# Fitting a helical minibinder to catechol 2,3-dioxygenase

The target is a catechol 2,3-dioxygenase from Halobacteria, a type of enzyme that opens the aromatic ring of catechol. The chain used here may be one domain of it.

Target sequence: MTATINHVSVLARDLDDSVAFYRDLFDMEPVPTPNFEVPVQWMQCGDAQLHLFEREVDAPSYHHFGITVPDFEAVYRYAVETDCFANWDDSAPGALFELPDGVVQLYINDPAGNLVEVDHPDVTTLDDDLREQITNRSELTSQSGEAARATLNLRE

The binder is a helical miniprotein of 63 residues.

Starting binder sequence: SLEEVIDEYLDAVLSSDATPEEIEEAREIAERMRSKVESGKLTESKARIAIRVYEREWRKAHQ

Backbone model:
């Protein structure tokens, strides 16, 4: 028996804003949701769910989840239009990173300030101007040995 | 430069079978990017990338 991730739960500051964000940007659809003591909406995300619950608390500064998207560059353009690039540390908003397997990572904030990692499977398929902005993680930390063989989510 | 990248995008739109509405939308996109950079809300580098994505999407839709 193998466990699978069936959902991630994150807070919303305004539930309607968060629902619209994930629906419009990531094509997640709201699904039937049980009643709770606070406003809650469950969203379908591929084979898993994203659960949004409304609270008046700050989002965690570093905790995040990652999603693979079919059009990474369209998400980047959306982030430019809406100014949702992450500022989670001293890195510049919209910094792009390449993993050893060629996956490219972008970090954005949702309306509540949750950190979301957006992944693209193959750096070689990206526009040249965008590729020019990518920092290979080997420039930041050595990726030798077993690290050089790391792959992000080759199954589903 | 941002203006060179904008010129290339608008050229792609104008040399296609774009409707007047599509041309106006492209001009509005360009002006929004200029405005964001001028106000300091966006770096010129990010604006150039966004415009190139718009151009790629345009060319793909109008091959």
């Amino acid at each position: 028996m193998t466990a699978t991730i069936n959902h991630v739960s994150v807070l919303a500051r305004d539930l309607d804003d968060s629902v619209a964000f994930y629906r419009d940007l990531f094509d997640m659809e709201p699904v039937p949701t049980p009643n709770f003591e606070v406003p809650v909406q469950w969203m379908q995300c591929g084979d898993a769910q994203l659960h949004l619950f409304e609270r008046e608390v700050d989002a965690p500064s570093y905790h995040h989840f990652g999603i693979t998207v079919p059009d990474f560059e369209a998400v980047y353009r959306y982030a430019v239009e809406t100014d949702c690039f992450a500022n989670w540390d001293d890195s510049a908003p919209g910094a792009l990173f390449e993993l050893p397997d060629g996956v490219v990572q972008l970090y954005i904030n949702d309306p509540a300030g949750n950190l979301v990692e957006v992944d693209h499977p193959d750096v070689t398929t990206l526009d040249d101007d965008l590729r020019e902005q990518i920092t290979n993680r080997s420039e930041l930390t050595s990726q030798s040995g077993e690290a050089a063989r790391a792959t992000l989510n080759l199954r589903e | 430069s941002l203006e060179e990248v904008i010129d290339e995008y608008l050229d792609a739109v104008l040399s296609s079978d774009a409707t007047p509405e599509e041309i106006e939308e492209a001009r509005e996109i360009a002006e929004r990017m200029r405005s964001k950079v001028e106000s300091g809300k966006l770096t010129e580098s990010k604006a150039r990338i966004a415009i190139r994505v718009y151009e790629r999407e345009w060319r793909k839709a109008h091959q």

The site spans two helical stretches of the target and their neighbouring loops. It is rich in acidic residues, including D71, E73, E81, D83, D127 and D129. Among them lie the basic R77, the polar Q133 and the nonpolar surfaces of Y76, V80 and L130. The starting binder meets this site mainly through helix 3, with further contacts from helix 2 and the loop between them.

All structures and binding outcomes here are predicted by computation, and none is measured. Each trial makes its swaps in the best design so far, called the parent.

## The middle and far end of helix 3

Trial 1 makes the swaps K46E and A50V in helix 3, and predicted affinity increases. Binder K46 rests against target F85 and hydrogen-bonds to the backbone of P93, whereas E46 only grazes target Y76 and Q133. Valine at 50 keeps alanine's contact with target V80 and also reaches R77. Elsewhere, binder R48 and R52 gain salt bridges to target D129 and D127 respectively, and binder V53 meets target A74, while M33 and K36 on helix 2 lose contacts. Helix 3 may be seating more closely, though neither swap can take the credit alone. Both are carried forward.

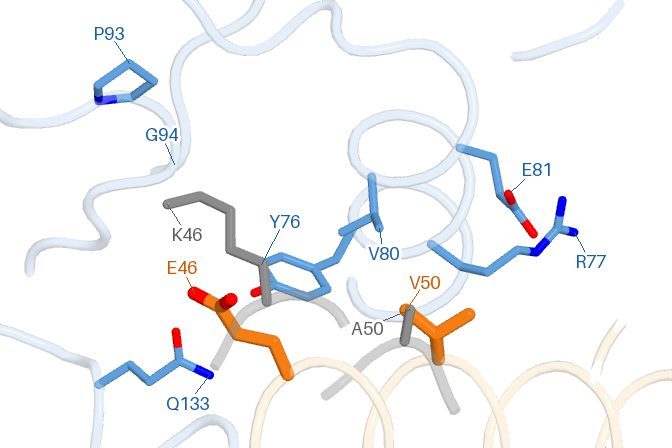
K46E and A50V near target Y76, R77, V80, P93 and Q133, with old side chains in gray, new ones in orange and target residues in blue. Here and below, any dashes link polar atoms that lie close in one sampled model; the description keeps to bonds found in a majority of the models.

Trial 2 pairs V50Q with R56W, and predicted affinity decreases sharply. In the parent, V50 lies against target R77 and V80, and R56 forms salt bridges with target D71 and E73. The variant has no reliable placement on the target, so its contacts are unknown. Plausibly, a polar glutamine suits the V80 surface poorly, and tryptophan cannot replace arginine's charge.

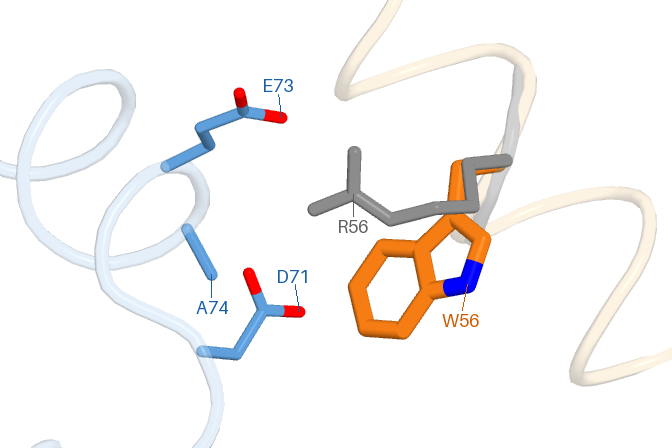
R56W laid onto the parent's pose, beside target D71, E73 and A74.

With E46K and R52A, trial 3 decreases predicted affinity. The restored lysine regains its hydrogen bond to the backbone of target P93, and binder S45 again bonds to target Q133. However, R52's salt bridges to target D127 and D129 give way to a faint touch of alanine on D127, and binder V53 loses target A74. The recovered hydrogen bonds seem too little to repay the lost charge pairing, and the parent stays.

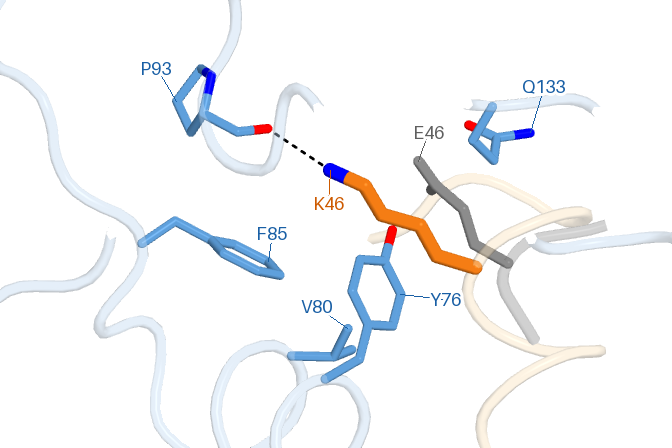
E46K among target Y76, V80, F85, P93 and Q133.

Trial 4 introduces Y54W and R56Y, bringing a large decrease in predicted affinity. The parent's Y54 lies against target R77 and E81 and hydrogen-bonds to the latter. No dependable complex emerges for the variant. Tryptophan may be awkwardly bulky at 54, and a neutral tyrosine at 56 would leave target D71 and E73 without their arginine partner.

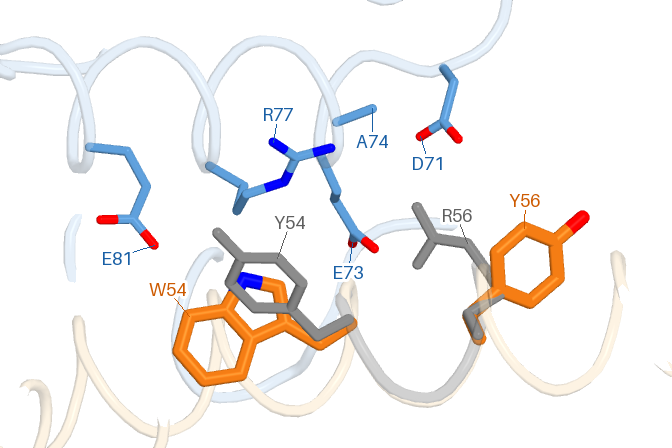
Y54W and R56Y superimposed on the parent's pose, with target D71, E73, R77 and E81.

In trial 5, the swaps are R48A and R56P, and predicted affinity falls steeply. They remove the arginines that pair with target D129 at one end of the site and with D71 and E73 at the other, and the binder's position becomes uncertain. Proline also lacks the backbone NH that a helix uses for hydrogen bonding, so it may distort helix 3.

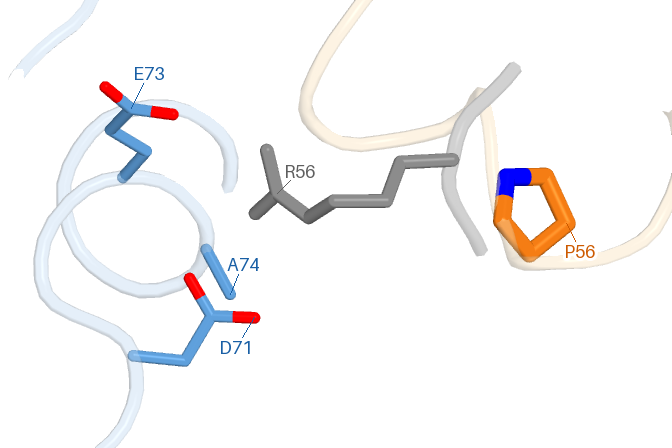
R56P placed on the parent's pose, near target D71, E73 and A74.

## Helix 3 and its neighbours in the loop and helix 2

Trial 6 combines K41E in the loop with E46K, and predicted affinity decreases greatly. In this parent, K41 has no consistent target contact and E46 only brushes target Y76 and Q133. The variant cannot be placed with confidence, and the old contacts do not explain why. One possibility is that the acidic target repels a glutamate at 41.

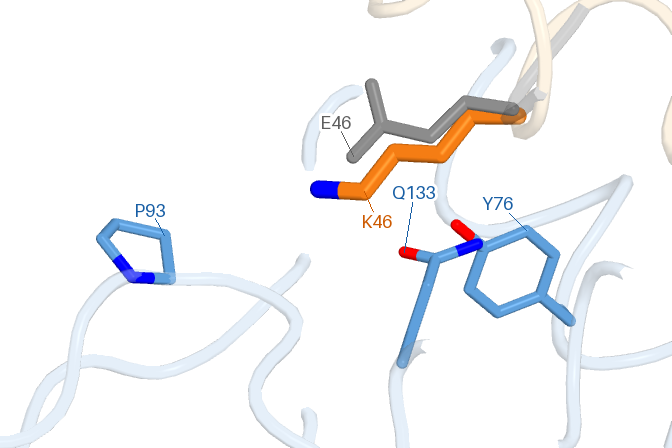
E46K laid onto the parent's pose, with target Y76, P93 and Q133.

I49K and R52V, in trial 7, lower predicted affinity by a wide margin. Binder I49 nestles against target Y76, D129 and L130, a partly nonpolar patch where burying lysine's charge could be costly. Valine at 52 cannot form arginine's salt bridges to target D127 and D129. Either change could explain why no convincing complex is found.

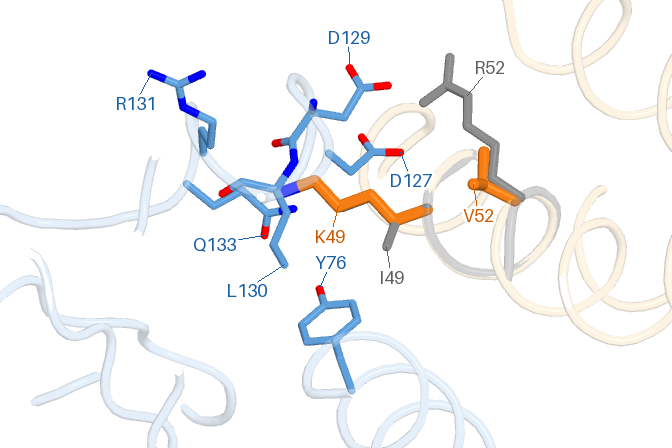
I49K and R52V on the parent's pose, near target Y76, D127, D129 and L130.

Trial 8 makes M33R in helix 2 and V50Y in helix 3, and the result is a steep decrease in predicted affinity. The parent's M33 only skims target E81, while V50 sits directly against target R77 and V80. The variant has no trustworthy pose. A tyrosine ring may be too large for valine's space, although the arginine at 33 could also contribute.

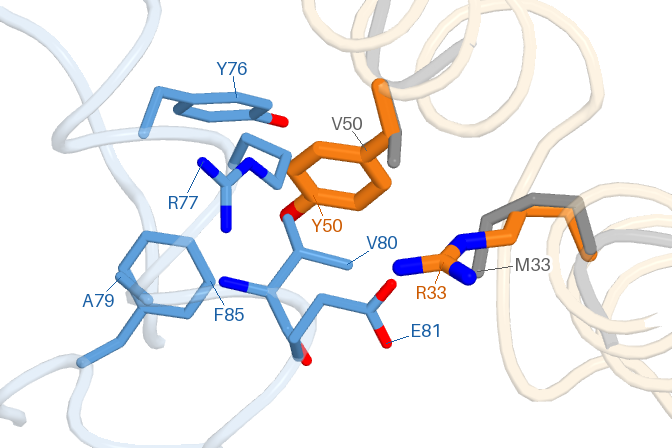
V50Y and M33R overlaid on the parent's pose, with target Y76, R77, V80, E81 and F85.

For trial 9, R48N comes with E57F, and predicted affinity drops heavily. Binder R48 pairs with target D129, and binder E57 with target R77. Neither asparagine nor phenylalanine carries a charge, and the binder no longer settles into a clear position. This suggests that one or both of these pairings help to hold helix 3 in place.

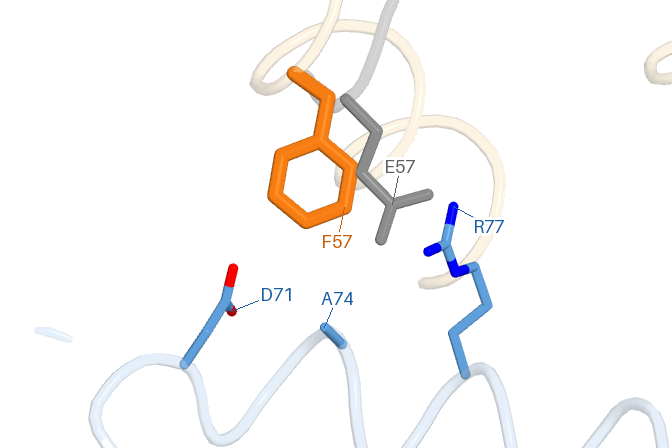
E57F beside target D71, A74 and R77.

## The start of helix 3 and the contacts around target E81

Trial 10 tests S45N with Y54W, and predicted affinity decreases substantially. Asparagine keeps serine's contact with target D129 and adds hydrogen bonds to that residue's backbone and to Q133. Tryptophan still lies against target R77 and hydrogen-bonds to E81, but it loses tyrosine's packing against E81, and binder R32 loses its salt bridge to the same glutamate. The larger ring may unsettle this region. As this variant shows, extra hydrogen bonds do not guarantee a better design.

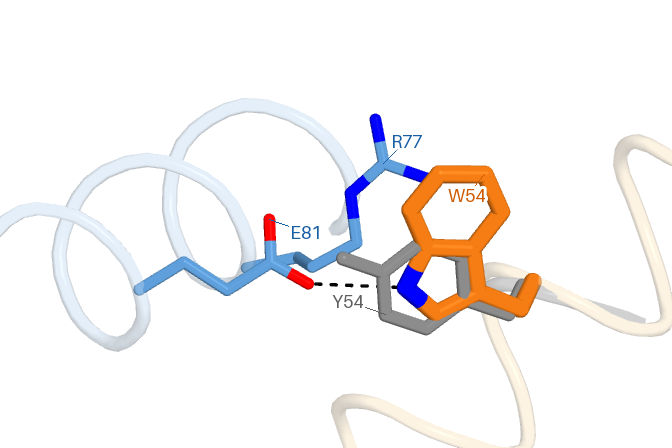
Y54W next to target R77 and E81.

After I49N and Y54D in trial 11, predicted affinity is far lower than the parent's. There is no reliable pose to inspect, but the old contacts suggest reasons. Asparagine would offer a polar amide where isoleucine meets target Y76 and L130. Aspartate would replace tyrosine's ring and hydrogen bond with a negative charge near target E81.

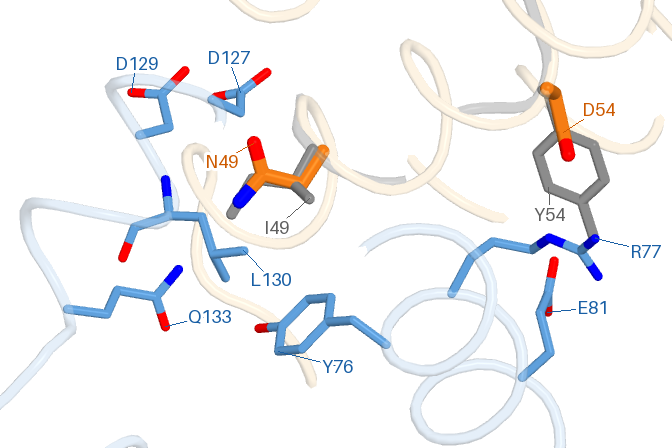
I49N and Y54D laid onto the parent's pose, with target Y76, R77, E81, D129 and L130.

Trial 12 makes S45A and E46Q, leaving predicted affinity essentially unchanged. Alanine rests against target D129 as serine does, and glutamine turns a glancing contact with target Y76 into a hydrogen bond. These positions appear to tolerate modest changes, unless the two effects cancel. Neither swap is kept, so the parent is still the design from trial 1.

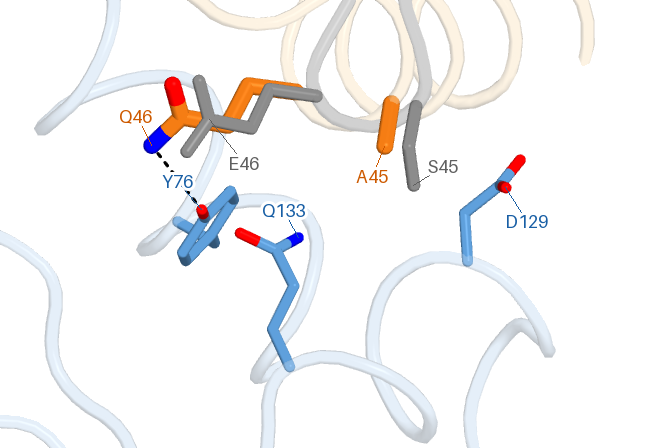
S45A and E46Q near target Y76, D129 and Q133.

## The loop and the central face of helix 3

Trial 13 combines L42H in the loop with I49V, and predicted affinity increases. Histidine preserves leucine's contact with target V80 while adding hydrogen bonds to the V80 backbone and to D83. The smaller valine still reaches target Y76, D129 and L130. Nearby, binder S45 gains a hydrogen bond to the backbone of target D129 and binder R48 lies against that aspartate, although binder V53 loses target A74. Histidine may suit this border between nonpolar and acidic surface, and valine may let the helix sit closer. Both swaps enter the parent.

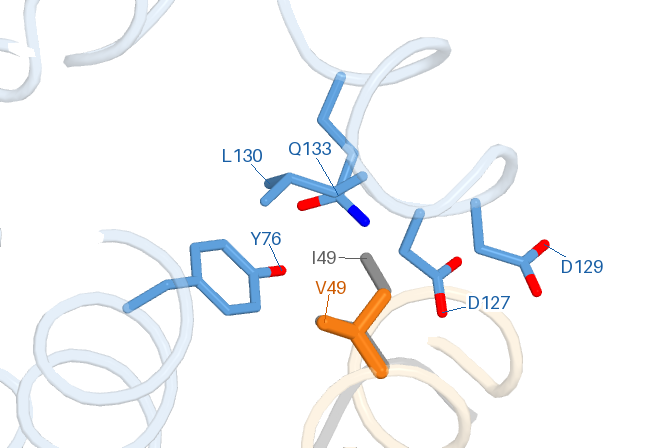
I49V among target Y76, D127, D129, L130 and Q133.

V50Q and R52H follow in trial 14, with a sharp decrease in predicted affinity. The binder's placement becomes uncertain. As in trial 2, glutamine replaces a compact nonpolar group against target R77 and V80. Histidine is shorter than arginine and mostly uncharged at neutral pH, so it probably cannot sustain the salt bridges to target D127 and D129.

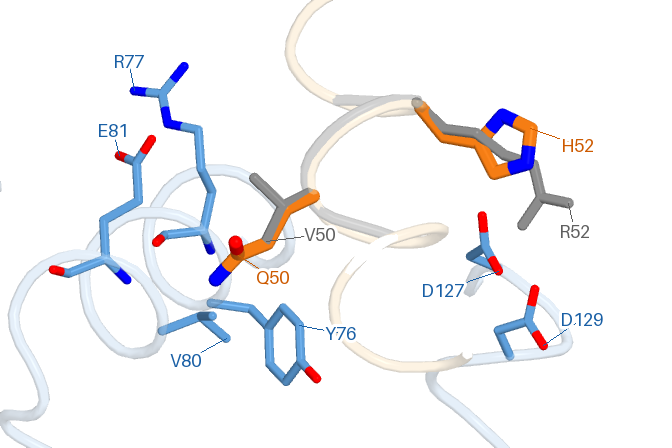
V50Q and R52H on the parent's pose, beside target R77, V80, D127 and D129.

With Y54R and W58F in trial 15, predicted affinity increases. Arginine at 54 still lies along target R77 and exchanges tyrosine's packing and hydrogen bond with target E81 for a salt bridge. That pairing plausibly outweighs the cost of bringing a positive charge close to R77. Binder position 58 has no consistent target contact before or after, though an indirect effect cannot be excluded. Both swaps are carried forward.

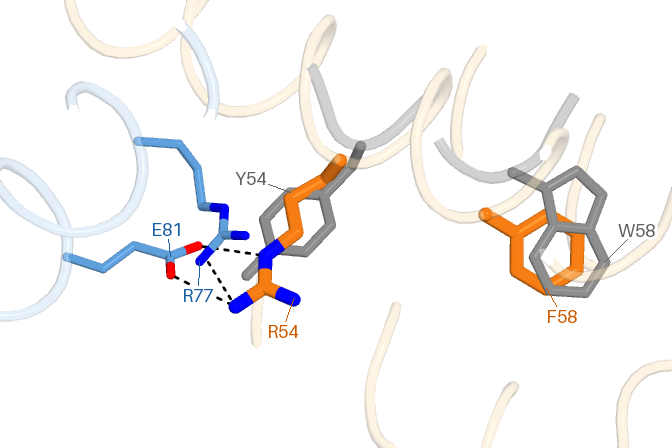
Y54R and W58F, shown with target R77 and E81.

Trial 16 pairs M33E with R54M, and predicted affinity decreases markedly. Methionine at 54 cannot keep the salt bridge to target E81. The parent's M33 lightly touches target V80 and E81, so a glutamate there would bring like charges together. No clear pose emerges, but both swaps plausibly worsen the charge balance around E81.

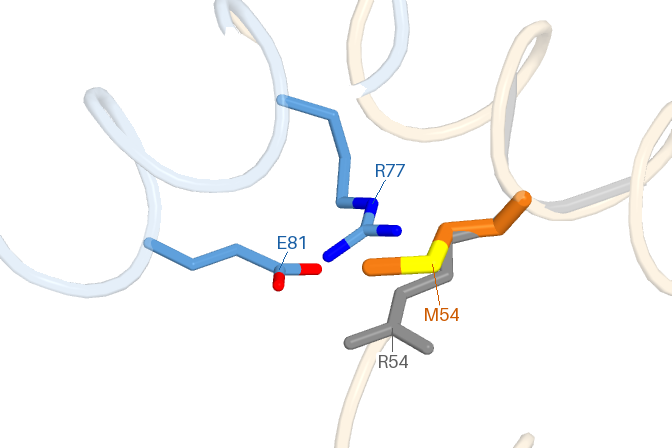
R54M superimposed on the parent's pose, with target R77 and E81.

In trial 17, V49L and R52N produce a large decrease in predicted affinity. Leucine keeps valine's contacts with target Y76 and L130 but meets D127 in place of D129. Asparagine at 52 makes no lasting contact, so the salt bridges to those aspartates vanish, and binder S45 loses its hydrogen bond to the D129 backbone. The missing arginine is a likely cause, since every variant that replaces it fares worse, but leucine's shape may matter too.

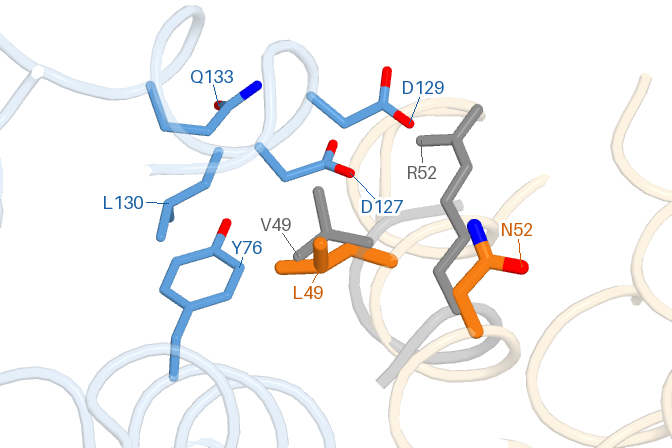
V49L and R52N among target Y76, D127, D129 and L130.

Trial 18 makes K41R and V53R, and predicted affinity falls far below the parent's. In this parent, K41 forms a salt bridge with target D83, which arginine could in principle preserve. V53 fits against target E73 and R77, where a long, positive side chain may be crowded and repelled by R77. That makes V53R the likelier cause, though the variant has no dependable pose to confirm it.

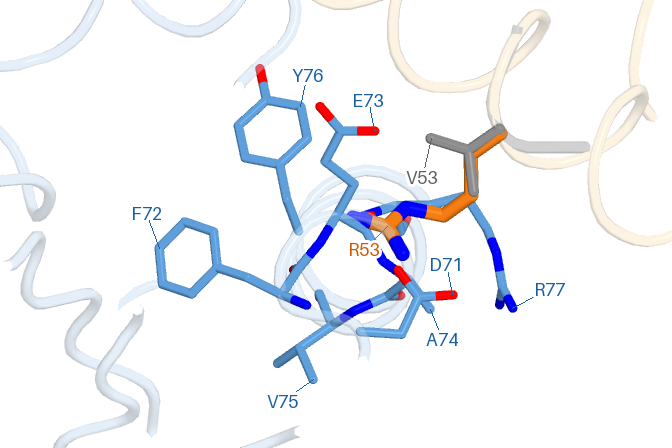
V53R laid onto the parent's pose, near target D71, E73, A74, Y76 and R77.

## The whole interface

The best design overall comes from trial 15. It carries L42H, K46E, I49V, A50V, Y54R and W58F, its interface is predicted with confidence, and its predicted affinity is far higher than that of the starting binder.

Final binder sequence: SLEEVIDEYLDAVLSSDATPEEIEEAREIAERMRSKVESGKHTESEARVVIRVREREFRKAHQ

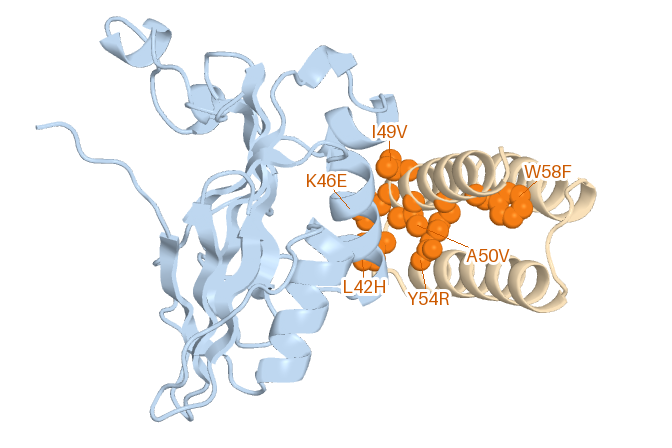
The final complex, with the target in pale blue, the binder in pale orange and side chains that differ from the start as orange spheres.

Because the swaps all come in pairs, the preferences of single positions remain inferences. The predictions favor a helix with compact nonpolar side chains along its central face: binder V49 against target Y76 and L130, V50 against R77 and V80, and V53 against E73 and R77. Isoleucine also fits at 49.

Around this face, they favor positive charges that reach the target's acids. Binder R48 and R52 serve the target's D127 and D129 region, R54 pairs with E81, and R56 pairs with D71 and E73, while binder E57 answers the target's basic R77. At the edge, binder K36, K41 and the hydrogen-bonding H42 gather around target D83. Binder positions 45 and 46 appear more forgiving, accepting alanine and glutamine together.

The predictions disfavor designs that put polar, charged or bulky side chains at binder positions 49, 50 or 53, place tryptophan, aspartate or methionine at 54, or remove the charges at 48, 52, 56 or 57. They favor a small, closely fitting nonpolar center bordered by long side chains that complement the target's charges.